# Mutations in a minibinder against Spiroplasma phosphopantothenoylcysteine decarboxylase

Target sequence: MLNFGRTKTYLDDIRYLTNNSSGKMGNALHTVLTWTNCSLTTIVGDCDFPIYYEHVKANTNNEMLTAMLKTYKEQDIIIACAALNNYQVAVPIKGKISKRKNPQLAVSLLPNVGVLSELGKLKQHQILVGFSAQNNFVLDYARQKLIDKNLDLIIINQINVMGTDQNEIILLTKKRASTNS

Starting minibinder sequence: MSRLEELAEEVRRELRAAGLDDPALRLAVQAYLRVYTDDDRPFSITFERDPDDGAYRITIRRGDRAQVFRIIQV

A model of the two together, with the target as the first chain:
Amino acid sequence: MLNFGRTKTYLDDIRYLTNNSSGKMGNALHTVLTWTNCSLTTIVGDCDFPIYYEHVKANTNNEMLTAMLKTYKEQDIIIACAALNNYQVAVPIKGKISKRKNPQLAVSLLPNVGVLSELGKLKQHQILVGFSAQNNFVLDYARQKLIDKNLDLIIINQINVMGTDQNEIILLTKKRASTNS
Amino acid sequence: MSRLEELAEEVRRELRAAGLDDPALRLAVQAYLRVYTDDDRPFSITFERDPDDGAYRITIRRGDRAQVFRIIQV
Repeated sequence: MLNFGRTKTYLDDIRYLTNNSSGKMGNALHTVLTWTNCSLTTIVGDCDFPIYYEHVKANTNNEMLTAMLKTYKEQDIIIACAALNNYQVAVPIKGKISKRKNPQLAVSLLPNVGVLSELGKLKQHQILVGFSAQNNFVLDYARQKLIDKNLDLIIINQINVMGTDQNEIILLTKKRASTNS
Repeated sequence: MSRLEELAEEVRRELRAAGLDDPALRLAVQAYLRVYTDDDRPFSITFERDPDDGAYRITIRRGDRAQVFRIIQV
């Protein structure tokens, strides 16, 4: 199972907050997975490019979690590549926000559902792969995230070196007992 | 077999030789290779164990730019 793309946090029925993720890595993972003889379930948020292959569309953290929970028990490998929003709107406005009724707009945010954390709590035999963006790589912080989210592999993009002459991506894996799944 | 598929198989062989034959790790490296090499520019690839920390390193060089994959087991 693979998820990728960015999610939306709706302010009202029309407007939302999102992030700047392109979806390129998730699309590359989908391509590489098609070279294997595997069964693939793909769940996609928004991307900077159209998706023409079979997928489930998910616009929010909750929609993405719901779609993943439908089949997670049957999966061997779960790759959580989606760029999720850490916050949701505390009181979403039904319909369209009126400038006349809200001459000054303040929006309260609450923590959103953590899709990767929920999958980590529920998984048993599945290999769970997560992605993290960090300003600087700190081994102990990355190790703690691997443990806290019950991941088998964490992939770390260093924000402070993006677009430099040398870009480093860190793949932190744990030793596993041999499995027959 | 495309050039990208040949490169993916070389990565598989080198990771296996290094004792890093993990399907999820292999798929991740192969996907990054597809993103980084999605054009016709020449590149070189090197595989090494870092003598200082024992981390396994894959380096892809294209002109004056490099993409480094640093693999750590905990």

The site on the target, phosphopantothenoylcysteine decarboxylase from Spiroplasma, comprised a helix carrying M25, V32 and W35, a hydrophobic sheet surface including F131, L153 and I155, and an exposed strand running from Q166 to K174. Strand 3 of the 74-residue binder paired with that strand through backbone hydrogen bonds, while binder helix 2 lay against the target's helix and sheet.

All structures and outcomes were computed rather than measured, with each effect judged by comparing predicted interfaces. Each variant was made from and compared with the parent sequence, meaning the best design at that point.

## D22S, R70E and I72M

Together, D22S, R70E and I72M were predicted to be severely damaging. The binder lost its salt bridge to target R176, and E70 placed a negative charge beside target E168, where arginine had packed. M72 kept target L172 but exchanged F137 for L139. Since the backbone pairing survived, poorer electrostatics offered a plausible explanation.

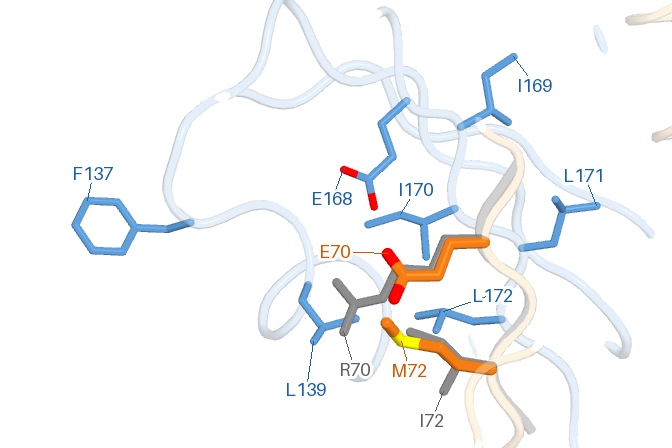
I72M and R70E near target F137, L139, E168 and L172, with old side chains in gray, new ones in orange and target residues in blue. Each close-up shows one of several predicted models, with close polar atoms joined by dashes; some don't hold up in repeat predictions, and the text doesn't count them.

## V35L and Q73H

The variant carrying V35L and Q73H was predicted to be damaging. V35 had only grazed target K24 and A28, whereas leucine rested against both and against target M25. H73 met target T173 as glutamine had. These contacts did not explain the decline.

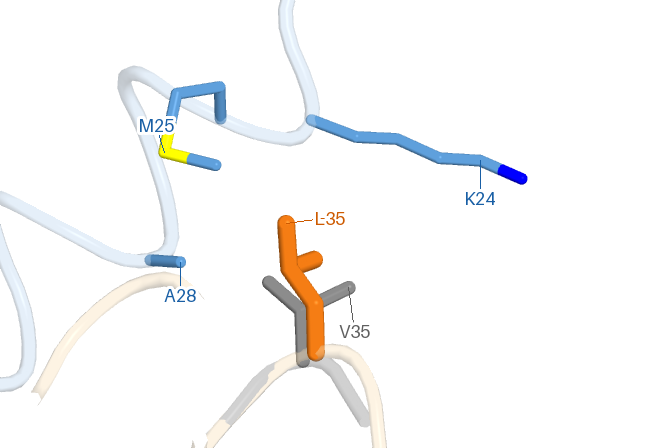
V35L beside target K24, M25 and A28.

## A66T and V68Y

A damaging effect was predicted for A66T with V68Y. Tyrosine preserved the contacts of valine, including those with target Q166 and E168, but T66 lacked the backbone hydrogen bonds that alanine had made to target D165 and N167. This end of the strand pairing may therefore have loosened.

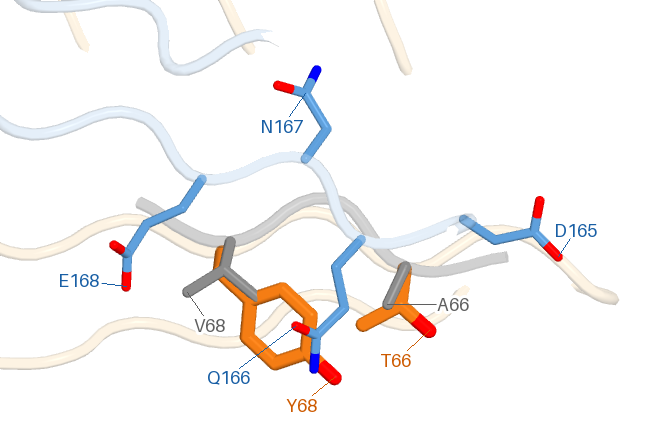
V68Y and A66T along target residues D165 to E168.

## D22S and A28R

Combining D22S with A28R was predicted to be damaging. The salt bridge to target R176 disappeared. R28 retained alanine's contact with target I155 and reached target M25, while binder Y32 lost I155. Either the missing ion pair or the introduction of charge onto a hydrophobic surface could have been responsible.

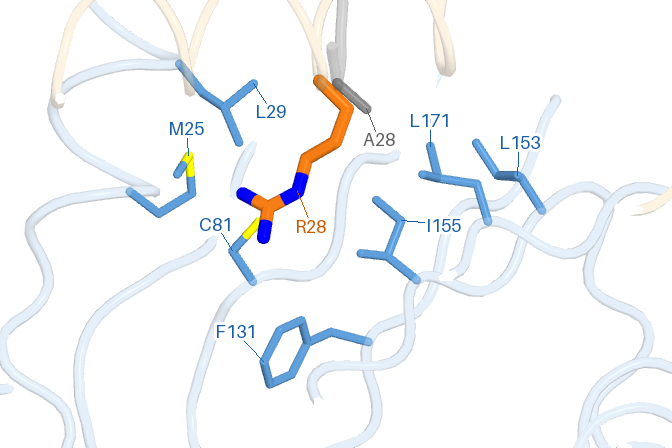
A28R among target M25, L29, F131, L153 and I155.

## L25S and Q30M

The mutations L25S and Q30M were predicted to be damaging as a pair. Leucine had lain against target L171, but the small, polar serine scarcely reached target L153, L171 and T173. Methionine kept glutamine's contact with target V32, making the loss of hydrophobic packing at binder position 25 the likelier cause.

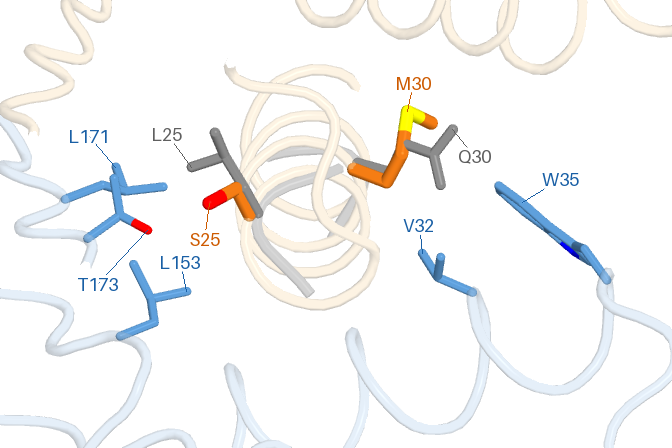
L25S and Q30M with target V32, W35, L153, L171 and T173.

## F69Q, R70N and I72A

Introducing F69Q, R70N and I72A was predicted to be damaging. The binder adopted a different pose, in which Q69 and N70 had no stable partners and A72 met target I159. The original residues had covered target I169 to L172 and supplied backbone hydrogen bonds, suggesting that their larger side chains helped hold the strands in register.

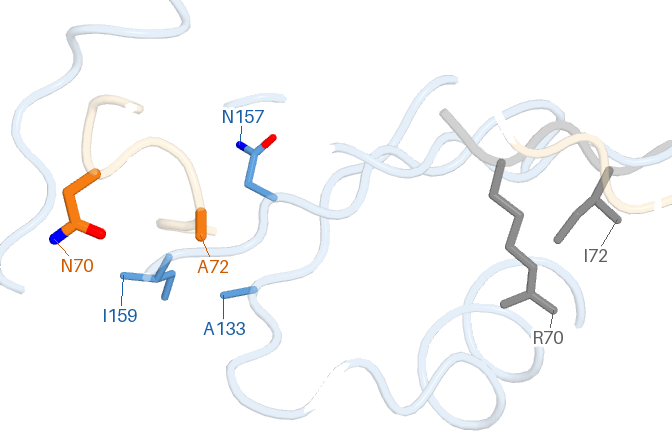
I72A and R70N near target A133, N157 and I159, with the old binder superimposed on the new pose.

## R70W and Q73Y

For R70W with Q73Y, the predicted effect was strongly damaging. Tryptophan maintained the backbone pairing and the contact with target I170, and formed a hydrogen bond to target E168. Y73 touched target K175 as well as T173. The contacts gave no clear reason, although removing a positive charge near target E168 may have mattered.

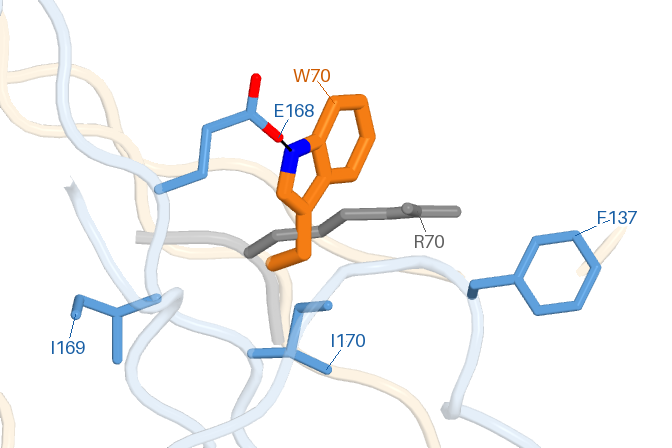
R70W beside target F137, E168, I169 and I170.

## E5I and I71Y

E5I and I71Y were jointly predicted to be highly damaging. I5 merely brushed target W35, where glutamate had made no lasting contact. Binder position 71 switched from target L171 to T173, so a bulky aromatic side chain with a polar tip may have fitted less well than isoleucine against the leucine.

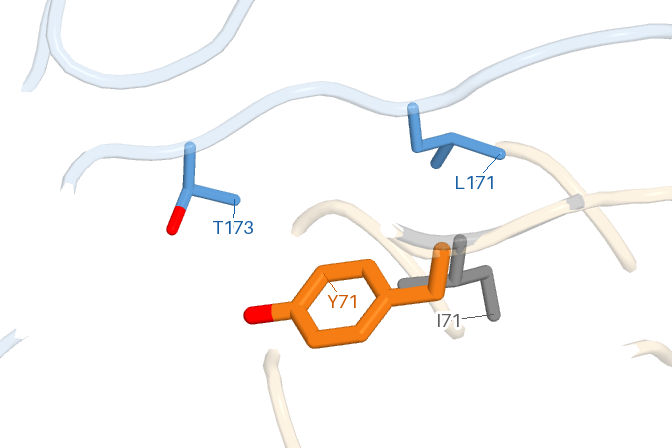
I71Y next to target L171 and T173.

## L25F, I71H and I72V

The combination of L25F, I71H and I72V was predicted to be severely damaging. F25 and H71 both stayed on target L171, and histidine added a hydrogen bond to target T173. However, the shorter V72 lost target F137, and binder Y32 lost target I155. The new polar bond apparently could not offset the altered hydrophobic packing.

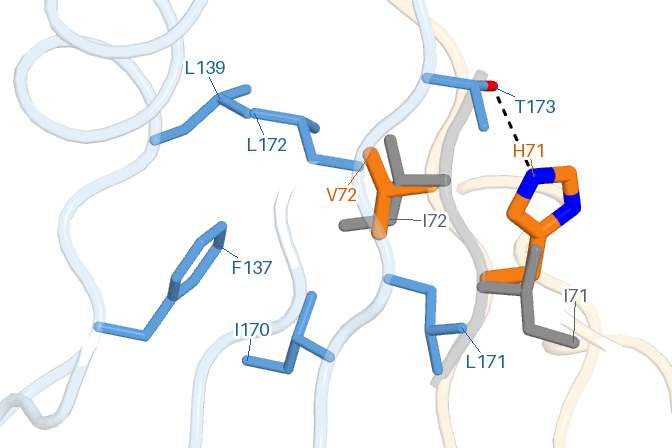
I72V and I71H with target F137, L171, L172 and T173.

## L27I and D64R

L27I with D64R was predicted to be advantageous, and this variant became the parent sequence. D64 had sat close to the like charge of target D165, whereas arginine formed a salt bridge with it. I27 kept target L33 and added V32, and binder V35 gained target M25. Turning repulsion into attraction was a plausible benefit, but its share could not be separated from that of the helix packing.

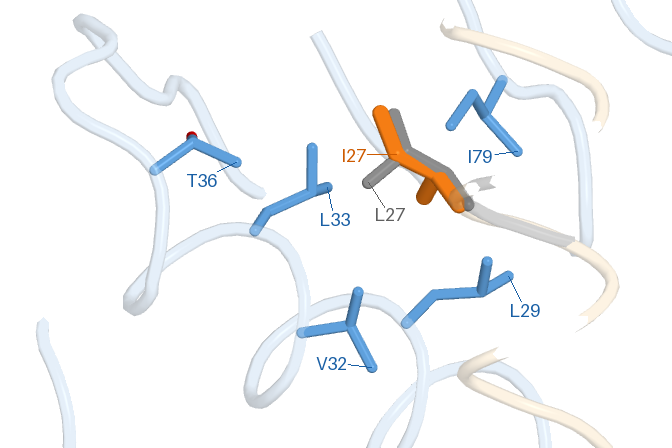
L27I among target L29, V32, L33, T36 and I79.

## L25A and Q73M

On the new parent sequence, L25A and Q73M were predicted to be strongly damaging. M73 retained target T173 and K175, but A25 only skimmed target L171, which leucine had covered. Binder R70 and I71 also lost their packing against target I170 and L171, respectively, although binder A28 gained target I155. Shortening position 25 may have unsettled the neighbouring strand.

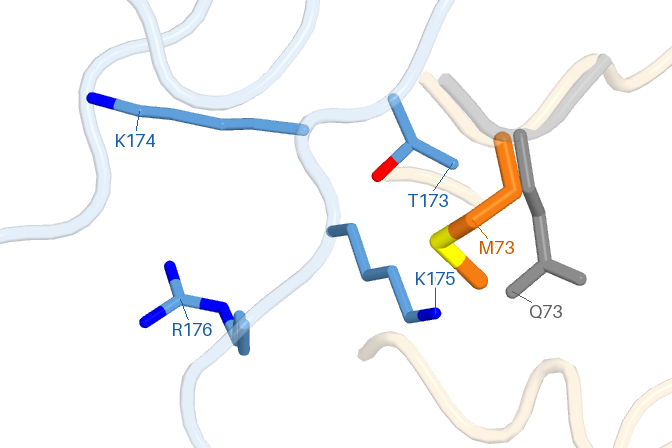
Q73M alongside target residues T173 to R176.

## A31V, A66M and Q73R

The triple mutation A31V, A66M and Q73R was predicted to be damaging. Binder position 31 moved from target A28 and L29 to V32, and other helix contacts rearranged, with binder I27 losing target L33 and binder Y32 losing target M25. M66 added target Q166, while R73 brought a positive charge close to target K175. Crowding at the helix and charge repulsion were both possible causes.

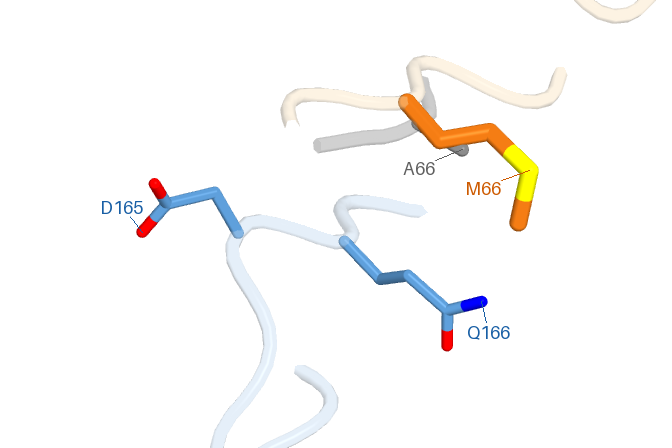
A66M near target D165 and Q166, with the old binder overlaid on the new pose.

## Q30N, R34V and Q67L

An advantageous effect was predicted for Q30N, R34V and Q67L, and all three were carried into the parent sequence. N30 remained on target V32, while V34 kept target W35 and exchanged T31 for target A28. L67 gave up glutamine's hydrogen bonds to target N167 but packed against both N167 and I169. Nonpolar side chains may have suited these surfaces well enough to outweigh some packing lost by binder V68, F69 and R70.

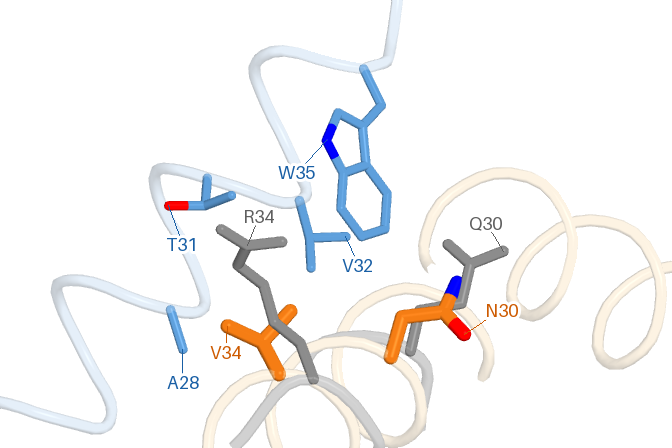
R34V and Q30N facing target A28, T31, V32 and W35.

## I27G, F69Y and R70L

Taken together, I27G, F69Y and R70L were predicted to be highly damaging. Glycine removed the side chain that had rested on target V32 and L33, and L70 could not preserve arginine's salt bridge to target E168. Y69 added target L171, but binder V68 and I72 lost target Q166 and F137, respectively. The low helix propensity of glycine may have compounded these losses.

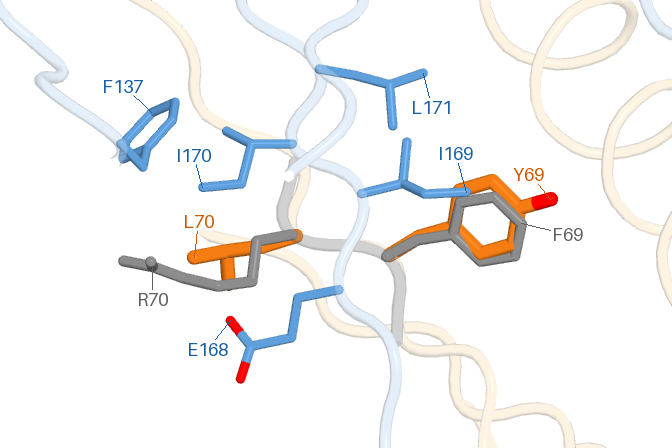
R70L and F69Y with target F137 and residues E168 to L171.

## L25V, Y32H and A66N

The variant bearing L25V, Y32H and A66N was predicted to be severely damaging. The pose shifted, leaving none of the three in stable contact. Previously, L25 had covered target L153, L171 and T173, and A66 had paired with the target backbone. Y32 had spanned target M25, F131, I155 and I169 while hydrogen bonding to N157. Any of these losses could have contributed.

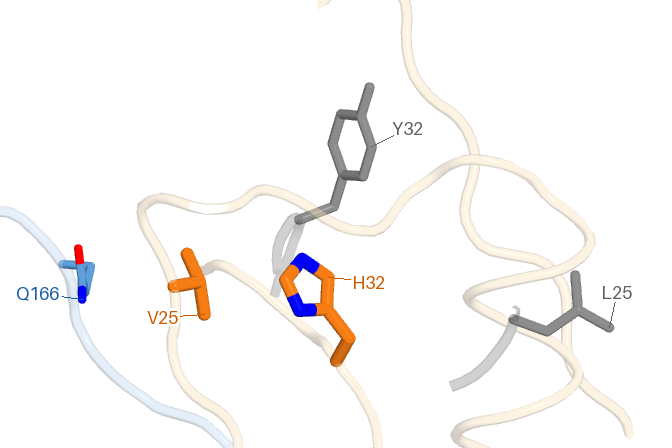
Y32H and L25V with target Q166, the old binder being aligned to the new pose.

## L67Y and F69V

L67Y and F69V were predicted to be tolerated, with no clear gain, so the parent sequence was retained. Y67 kept target N167 but lost I169, whereas V69 contacted target L171 in addition to I169. Binder Y32 traded packing against target F131 and I155 for hydrogen bonds to N167. These exchanges appeared to balance.

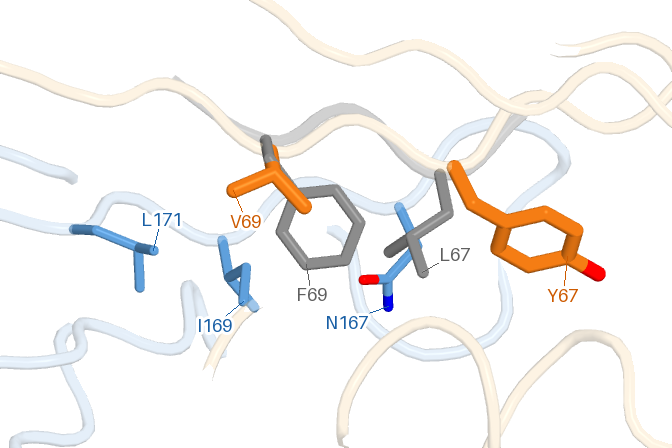
F69V and L67Y beside target N167, I169 and L171.

## A28F and V74I

Pairing A28F with V74I was predicted to be strongly damaging. Alanine had met target I155, and phenylalanine additionally reached target L29, I79, V129 and L153, while binder Y32 lost target F131. I74 added target R143 and L146. The broader contacts did not account for the outcome, although the ring may have crowded the space beneath binder helix 2.

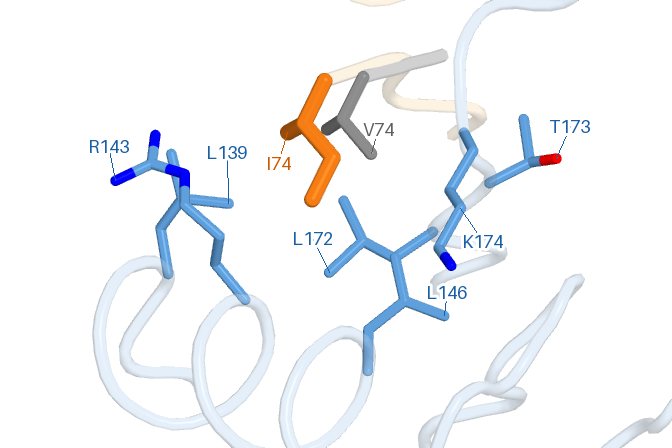
V74I near target R143, L146, L172 and K174.

## R65H and V74A

The mutations R65H and V74A were predicted to be tolerated, making little difference, and were not carried forward. Binder position 65 made only glancing contact with target D165 in either form. A74 lost a backbone hydrogen bond to target K175 but kept its bond to T173 and its packing against L172, suggesting that a small terminal residue sufficed.

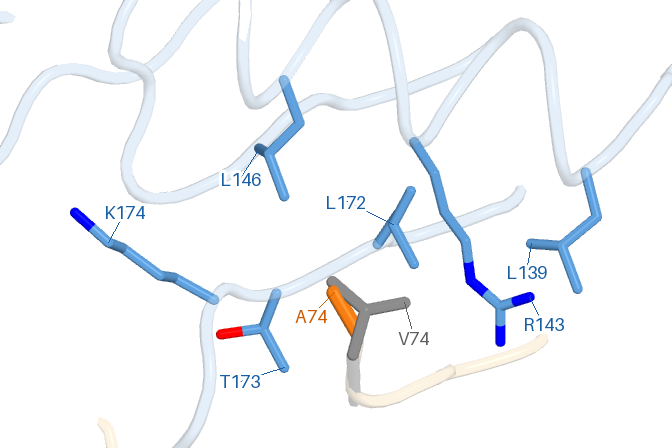
V74A with target R143, L146, L172 and T173.

## The final design and the preferences of the target

The best design carried L27I, Q30N, R34V, D64R and Q67L. Its interface was modelled with confidence and was predicted to be far better than that of the starting design.

Final sequence: MSRLEELAEEVRRELRAAGLDDPALRIAVNAYLVVYTDDDRPFSITFERDPDDGAYRITIRRGRRALVFRIIQV

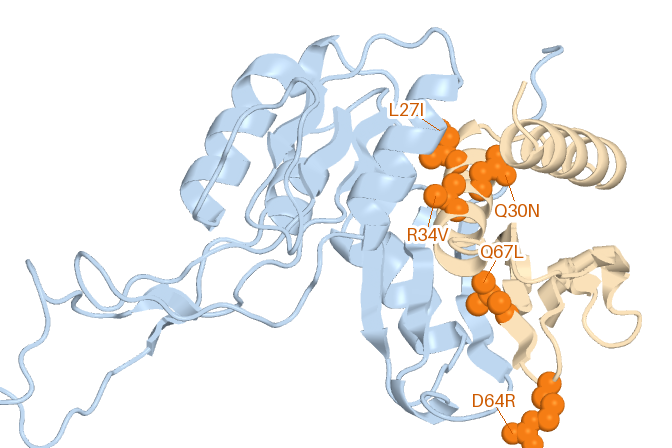
The final complex, with the target in pale blue, the binder in pale orange and side chains that differ from the start as orange spheres.

Because mutations were always combined, preferences at single positions remained inferences. The predictions favored continuous backbone pairing of binder positions 66, 68, 70, 72 and 74 with target D165 to K175. Along this stretch, they favored arginines at binder positions 64 and 70, opposite target D165 and E168, and isoleucines at 71 and 72, against target L171 and F137, respectively. Binder positions 67 and 69 accepted alternative hydrophobic or aromatic residues, and position 74 accepted alanine.

On binder helix 2, the favored arrangement placed L25 over target L153 and L171, I27 against target V32 and L33, Y32 across the hydrophobic patch around target F131, and V34 beside target W35, with small alanines at binder positions 28 and 31. The predictions argued against variants that shortened binder L25, enlarged those alanines, replaced R70, put polar rings at position 71 or removed the D22 salt bridge to target R176. Overall, they favored matched charges and closely fitting nonpolar side chains over added bulk, even where that bulk touched more of the target.